# Redesigning a minibinder for a methyltransferase domain, one variant at a time

The target is a methyltransferase domain-containing protein.

Target sequence: MTPTLVRRHRPSSTSPESRARDWAEIQERMLVPLYEAVYERLEVGDGTRLLSLGCGSGLALLLAAARGATVLGVDRDERRLALARERLLRGDGPAAGARLGVGGPAAVLPGTGPAVDVITAFDPLFRAGGTARDLAPALAEAAAHAGPGSPVVLAGWGPQERCAASGALRVAARLADPMCAPARWRPSGRDDLEDIARAAGLVPDGSGRVACPYGYADLASAVRGLLSTGAFDAATRATDEEQVVKELVEALHPYVRADGTVWMPNVFRYLIARVTVRRR

Starting binder, a 91-residue minibinder: RKLLNSYREDDIIYVFLPFFDDDGDRYYIVIFARRDDDGTKIRATVLTPSDEVFVYKFTFSSDDDFDDDDLIEFVFLFSEFFIDLIDDRLR

Every structure and every binding outcome described here was computed by a model; none of it was measured in a laboratory.

## Phenylalanine 32 to glutamate, aspartate 51 to glutamate

The starting binder was the first template. Its Phe32, on strand 3, rested against the target's Glu40. Its Asp51, on strand 5, formed salt bridges with the target's Arg29 and Arg87. This variant made both residues glutamate.

Carrying both replacements, the binder was predicted to be severely impaired in binding relative to the template, which was kept. The model did not settle on a reliable placement, so new contacts cannot be read. One likely problem is that Glu32 put a negative charge where the template had set an aromatic ring beside the acidic Glu40. Asp51 to glutamate kept the charge but lengthened the side chain, and its share of the loss is unknown.

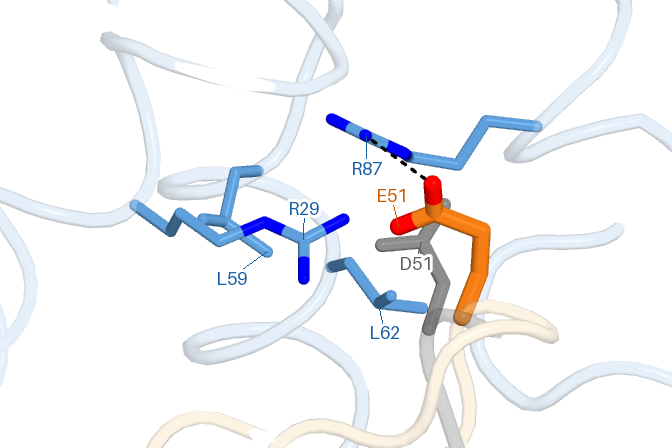
Close-up of aspartate 51 to glutamate, with target residues Arg29, Leu59, Leu62 and Arg87; the old side chain is gray, the new one orange and the target blue. These views use one predicted model apiece and draw its polar contacts as dashes; the text goes by what most predictions agree on, which may be fewer bonds.

## Threonine 48 to lysine, proline 49 to tyrosine

Thr48 ends strand 4 and Pro49 begins the loop after it. In the template, both hydrogen-bonded to the target's Arg29 through their own backbones. The replacements were a long, charged lysine and a bulky tyrosine.

With these two engineered in, the target was expected to find the binder a much looser partner, so the template stayed as it was. Again the model gave no dependable placement. Lys48 would have brought positive charge close to the positively charged Arg29, which may have contributed, but the two effects cannot be separated.

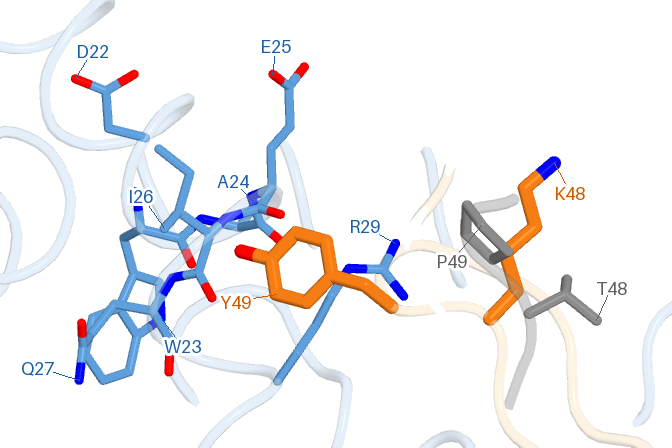
Close-up of proline 49 to tyrosine and threonine 48 to lysine, laid onto the earlier design's pose, with target residues including Trp23, Glu25 and Arg29.

## Phenylalanine 16 to alanine, phenylalanine 20 to tyrosine

Both residues sit on strand 2. Phe16 lay against the target's Pro33, and Phe20 against Tyr216 and Ala217. This variant cut the first ring away and added a hydroxyl to the second.

Introduced into the template, the pair produced a predicted loss in binding and was not carried forward. Ala16 still met Pro33, but Tyr20 kept only a faint contact with Ala217. The pose shifted, and the binder's Leu4 came away from Pro213. A likely reason is the smaller greasy surface left by alanine, though the tyrosine may share the blame.

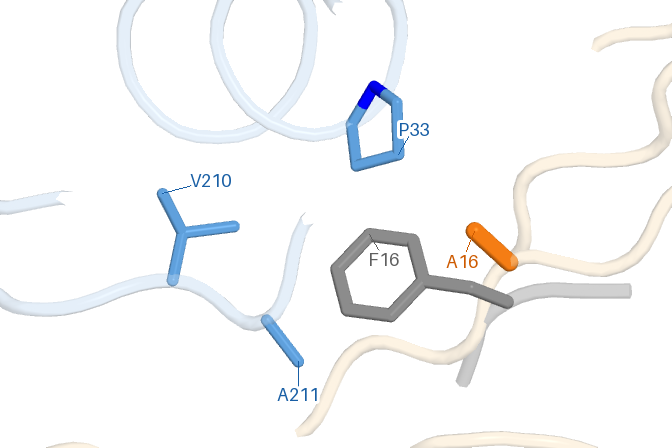
Close-up of phenylalanine 16 to alanine, with target residues Pro33, Val210 and Ala211.

## Tyrosine 14 to glutamate, tyrosine 28 to methionine

Tyr14, on strand 2, rested against the target's Ala37. Tyr28, on strand 3, covered Arg29 and Met30 on the same target helix. One became acidic, the other flexible and nonpolar.

Following these replacements, the binder was predicted to bind the target more tightly. Both were carried forward in a new template. Glu14 still touched Ala37, while Met28 moved to Val32 and Pro33, a nonpolar pair that plausibly suits its side chain. Arg26 gained contact with Met30. The gain came despite the loss of Arg43's salt bridge and Thr45's packing, both with Glu36. This variant alone cannot say which replacement helped.

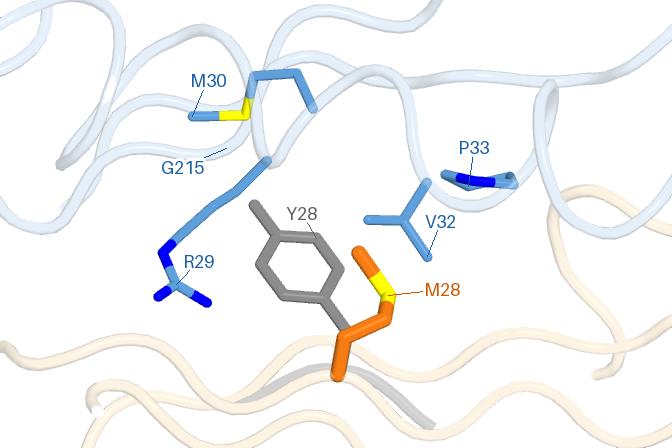
Close-up of tyrosine 28 to methionine, with target residues Arg29, Met30, Val32, Pro33 and Gly215.

## Methionine 28 to tyrosine

This variant restored the original residue at position 28 while keeping Glu14. In the template, Met28 lay against the target's Val32 and Pro33.

The binder carrying this replacement was predicted to underperform the template, so methionine stayed. Tyr28 turned back to Arg29, resting against it and hydrogen-bonding to its backbone. Elsewhere, the binder's Arg34 lost its salt bridge and hydrogen bond with Glu40. The new polar contact apparently did not repay what was lost. Since only one residue changed, this comparison supports methionine over tyrosine here, at least alongside Glu14.

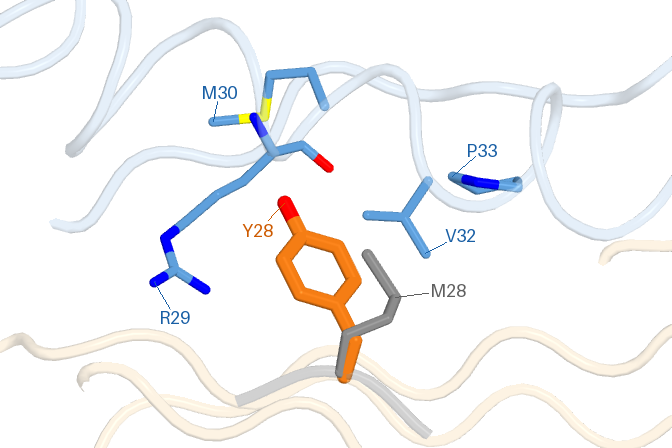
Close-up of methionine 28 to tyrosine, with target residues Arg29, Met30, Val32 and Pro33.

## Glutamate 9 to aspartate, leucine 77 to glutamate

Glu9, on strand 1, formed a salt bridge with the target's Arg41. Leu77, on the binder's helix 1, had no lasting contact with the target. The first replacement shortened an acid; the second introduced one.

Carrying both, the binder was predicted to be about unchanged in binding relative to the template, which was retained. Asp9 lost the salt bridge, probably because its side chain is shorter, and Glu77 made no lasting contact either. The Arg41 bridge may therefore matter little, unless the two replacements offset each other.

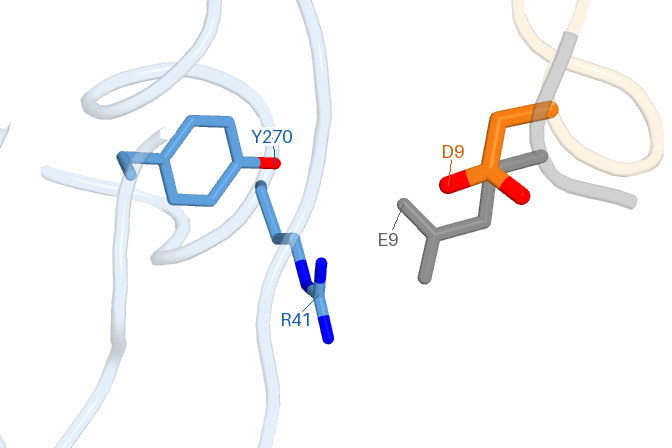
Close-up of glutamate 9 to aspartate, with target residues Arg41 and Tyr270.

## Arginine 26 to lysine, arginine 43 to aspartate

Arg26, on strand 3, lay against the target's Met30 and hydrogen-bonded to the backbone of Gly215. Arg43, on strand 4, rested along Arg67 despite their matching charges. This variant kept the charge at 26 and reversed it at 43.

With these engineered in, the target was expected to find the binder a looser partner, and neither was kept. Lys26 preserved both of Arg26's contacts. Asp43 left Arg67 and sat near the target's Glu40, where like charges should repel. That makes position 43 the likelier source of the loss, even though Tyr7 and Leu47 gained contacts.

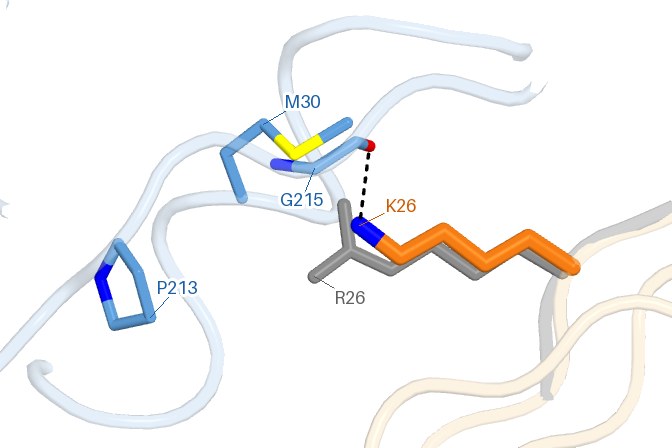
Close-up of arginine 26 to lysine, with target residues Met30, Pro213 and Gly215.

## Phenylalanine 32 to tyrosine

In the current template, Phe32 lay against the target's Glu36, Ala37 and Glu40. Tyrosine keeps the ring and adds a hydroxyl.

Introduced into the template, this replacement produced roughly no net change in predicted binding, and phenylalanine stayed. Tyr32 held on to Ala37 and Glu40 but not Glu36. Arg34 lost its links to Glu40, while Tyr7, Glu14 and Phe16 each picked up a contact. Keeping an aromatic ring probably preserved most of what this position offers.

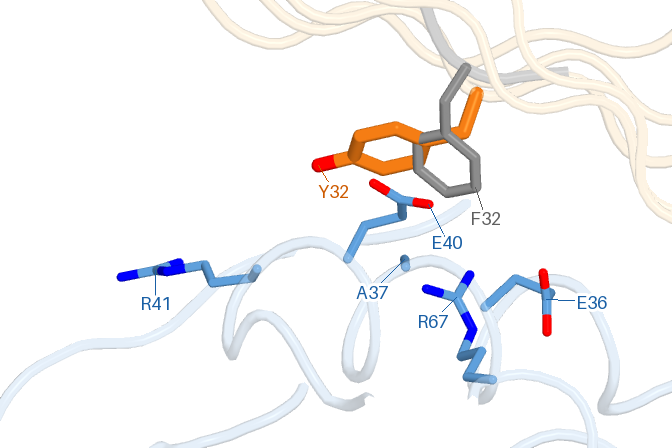
Close-up of phenylalanine 32 to tyrosine, with target residues Glu36, Ala37, Glu40, Arg41 and Arg67.

## Phenylalanine 20 to tryptophan, arginine 43 to glutamate

Phe20 touched the target's Gly215, Tyr216 and Ala217, and Arg43 again lay along Arg67. The variant enlarged the ring at 20 and placed an acid at 43.

Following these replacements, the binder was predicted to bind less tightly, leaving the template in place. Trp20 met the same three residues. Glu43 gained a salt bridge with Arg67 but also sat near the acidic Glu36, a plausible cost. The pose shifted too, and Arg26, Val30 and Phe32 lost contacts with the target's helix, so the cause remains uncertain.

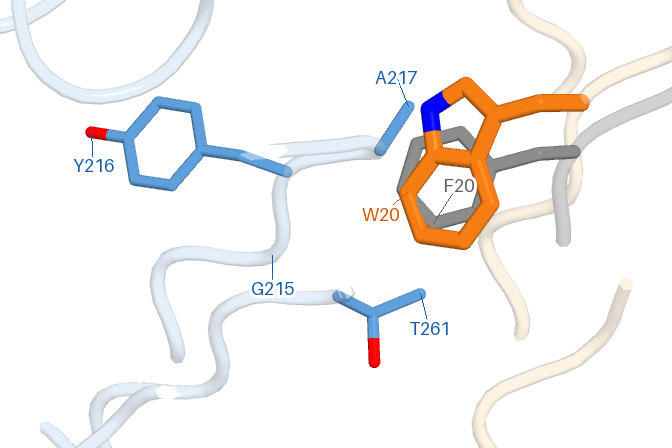
Close-up of phenylalanine 20 to tryptophan, with target residues Gly215, Tyr216, Ala217 and Thr261.

## Tyrosine 7 to asparagine

Tyr7, on strand 1, rested against the target's Ala37. Asparagine is smaller and has a polar amide in place of the ring.

The binder carrying this single replacement was predicted to outperform the template, and it became the new one. Asn7 lay against Val210 and Ala211, on a target strand, and its side chain hydrogen-bonded to the backbone of Ala211. A compact polar group probably suits that strand better than a bulky ring. Glu14 also gained contact with Pro33, while Thr45 lost a hydrogen bond to Glu36.

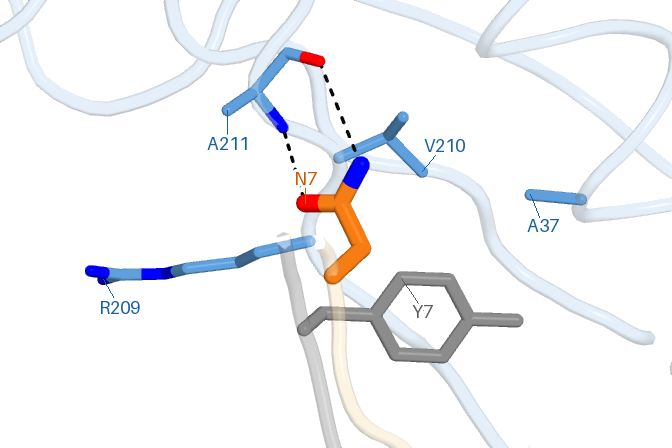
Close-up of tyrosine 7 to asparagine, with target residues Ala37, Arg209, Val210 and Ala211.

## Asparagine 7 to tyrosine, glutamate 9 to aspartate

This variant put the original tyrosine back at position 7 and again shortened the acid at 9. The template had Asn7 on Val210 and Ala211, and Glu9 bridged to Arg41.

Carrying both replacements, the binder was predicted to be impaired in binding relative to the template, and neither was kept. Neither new side chain held a lasting contact with the target, though Thr45 regained its hydrogen bond to Glu36. Losing asparagine's polar contact is the likelier reason, since the same change at 9 had been nearly neutral in an earlier pairing.

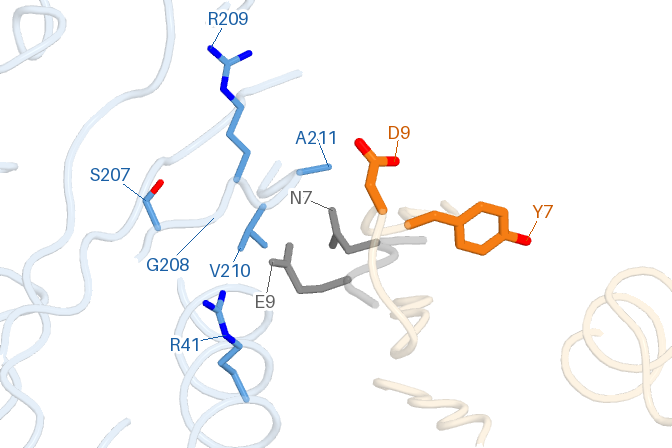
Close-up of asparagine 7 to tyrosine and glutamate 9 to aspartate, with target residues Arg41, Ser207, Gly208, Arg209, Val210 and Ala211.

## Phenylalanine 16 to leucine, arginine 26 to alanine

Phe16 now reached the target's Pro33, Ala211 and Pro213. Arg26 still contacted Met30 and the backbone of Gly215. Both replacements were smaller.

With these engineered in, the target was expected to find the binder a looser partner, so the template held. Leu16 kept only Pro33. Ala26 lost both side-chain contacts, though its backbone hydrogen-bonded to Arg29. Lost side-chain reach at both positions is the simplest explanation, and the shares cannot be divided.

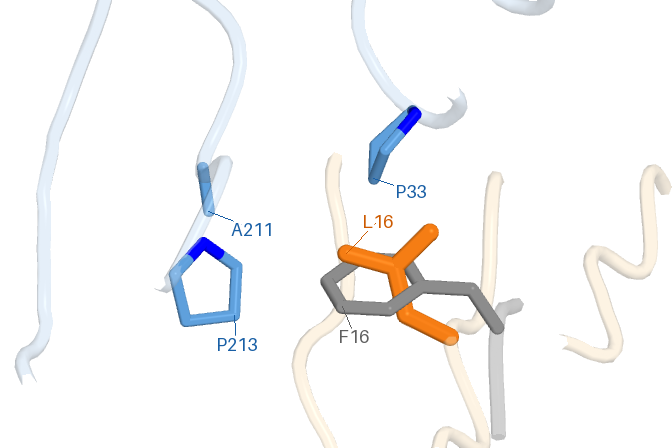
Close-up of phenylalanine 16 to leucine, with target residues Pro33, Ala211 and Pro213.

## Leucine 4 to glutamine, methionine 28 to histidine

Leu4, in a loop, had no lasting target contact in this template. Met28 lay against Val32 and Pro33. Both nonpolar side chains became polar.

Introduced into the template, the pair produced a predicted loss in binding and was dropped. Gln4 made no lasting contact. His28 kept Val32 but exchanged Pro33 for Arg29. The more polar ring probably suited this nonpolar spot less well, although a contribution from position 4 cannot be excluded.

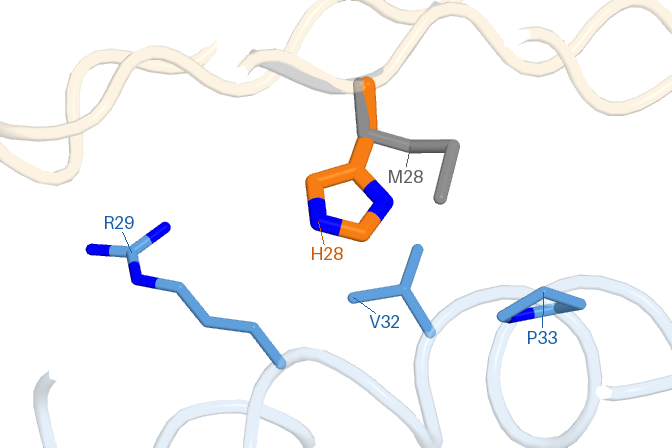
Close-up of methionine 28 to histidine, with target residues Arg29, Val32 and Pro33.

## Asparagine 7 to tyrosine, methionine 28 to histidine

This variant combined two replacements already seen in other pairs. It gave up Asn7's contacts with Val210 and Ala211 along with Met28's contacts with Val32 and Pro33.

Following these replacements, the binder was predicted to bind less tightly, and the template was unchanged. Tyr7 only grazed Arg41, Arg209 and Tyr270, and Glu9 lost its salt bridge with Arg41. His28 again sat on Arg29 and Val32. The loss of asparagine's polar contact probably contributed, but the pair does not show how much.

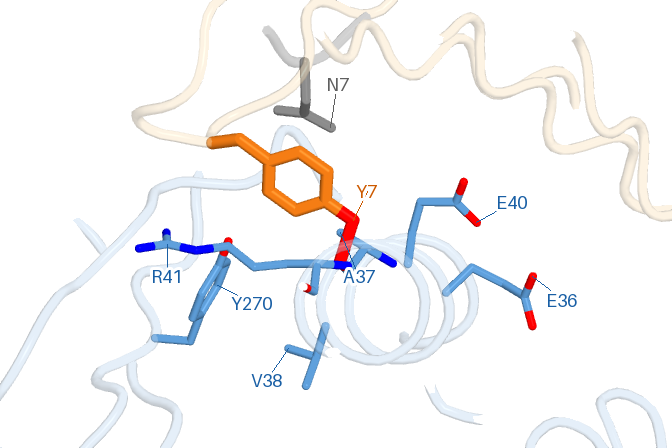
Close-up of asparagine 7 to tyrosine, with the old binder laid onto the new pose and target residues Glu36, Ala37, Val38, Glu40, Arg41 and Tyr270.

## Methionine 28 to arginine, phenylalanine 32 to tyrosine

Met28 still covered Val32 and Pro33, and Phe32 touched Glu36, Ala37 and Glu40. The variant put a positive charge at 28 and a hydroxyl on the ring at 32.

The binder carrying both was predicted to underperform the template by a wide margin, and neither was adopted. Arg28 lay against Arg29 and Met30 and hydrogen-bonded to Arg29's backbone. The pose shifted, and Asn7 lost its contacts with Ala211. Crowding one arginine against another is a likely reason, particularly as tyrosine 32 alone had been nearly neutral in an earlier template.

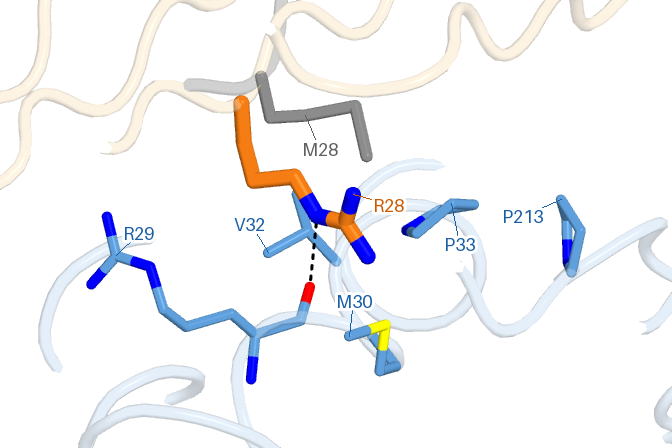
Close-up of methionine 28 to arginine, with target residues Arg29, Met30, Val32, Pro33 and Pro213.

## The final design

The overall best was the template carrying tyrosine 14 to glutamate, tyrosine 28 to methionine and tyrosine 7 to asparagine. It was predicted to bind far more tightly than the starting binder.

Final sequence: RKLLNSNREDDIIEVFLPFFDDDGDRYMIVIFARRDDDGTKIRATVLTPSDEVFVYKFTFSSDDDFDDDDLIEFVFLFSEFFIDLIDDRLR

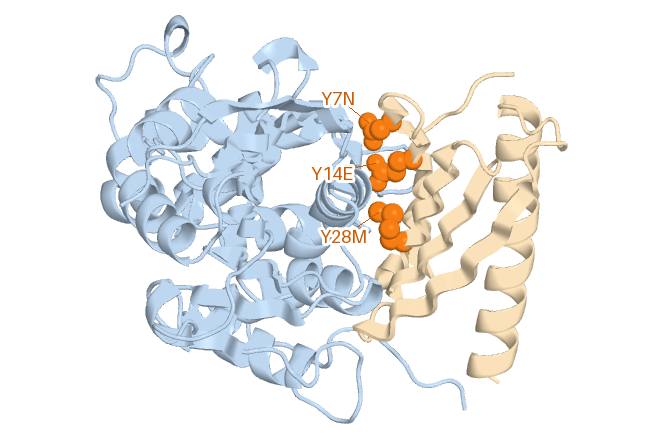
The whole final complex, with the target pale blue, the binder pale orange and the side chains that differ from the start shown as orange spheres.

## What this target wants from a binder

The predictions favor a nonpolar, flexible side chain at position 28, against the target's Val32 and Pro33. Methionine beat tyrosine in a direct comparison; histidine and arginine appeared only in weaker pairs. At position 7 they favor a small polar residue: asparagine reached the strand at Val210 and Ala211, and both variants that restored tyrosine lost ground.

Aromatic side chains look right at 16, 20 and 32. Alanine and leucine at 16, and tyrosine and tryptophan at 20, all came in losing pairs, so those lessons are tentative. Position 32 accepted tyrosine with little change, while glutamate there belonged to a pair that did much worse.

Charge needs care. Arginine at 43 is favored over either acid, perhaps because Glu36 and Glu40 are close by, though both acids were tested in pairs. At 26, a long, positively charged side chain can reach Met30 and Gly215, which alanine cannot. Asp51, facing Arg29 and Arg87, and the Thr48 and Pro49 turn are best left alone, since the pairs that altered them were predicted to do much worse. Position 9 seems more forgiving, and glutamate at 14 is compatible with the best design, although its own effect was never isolated.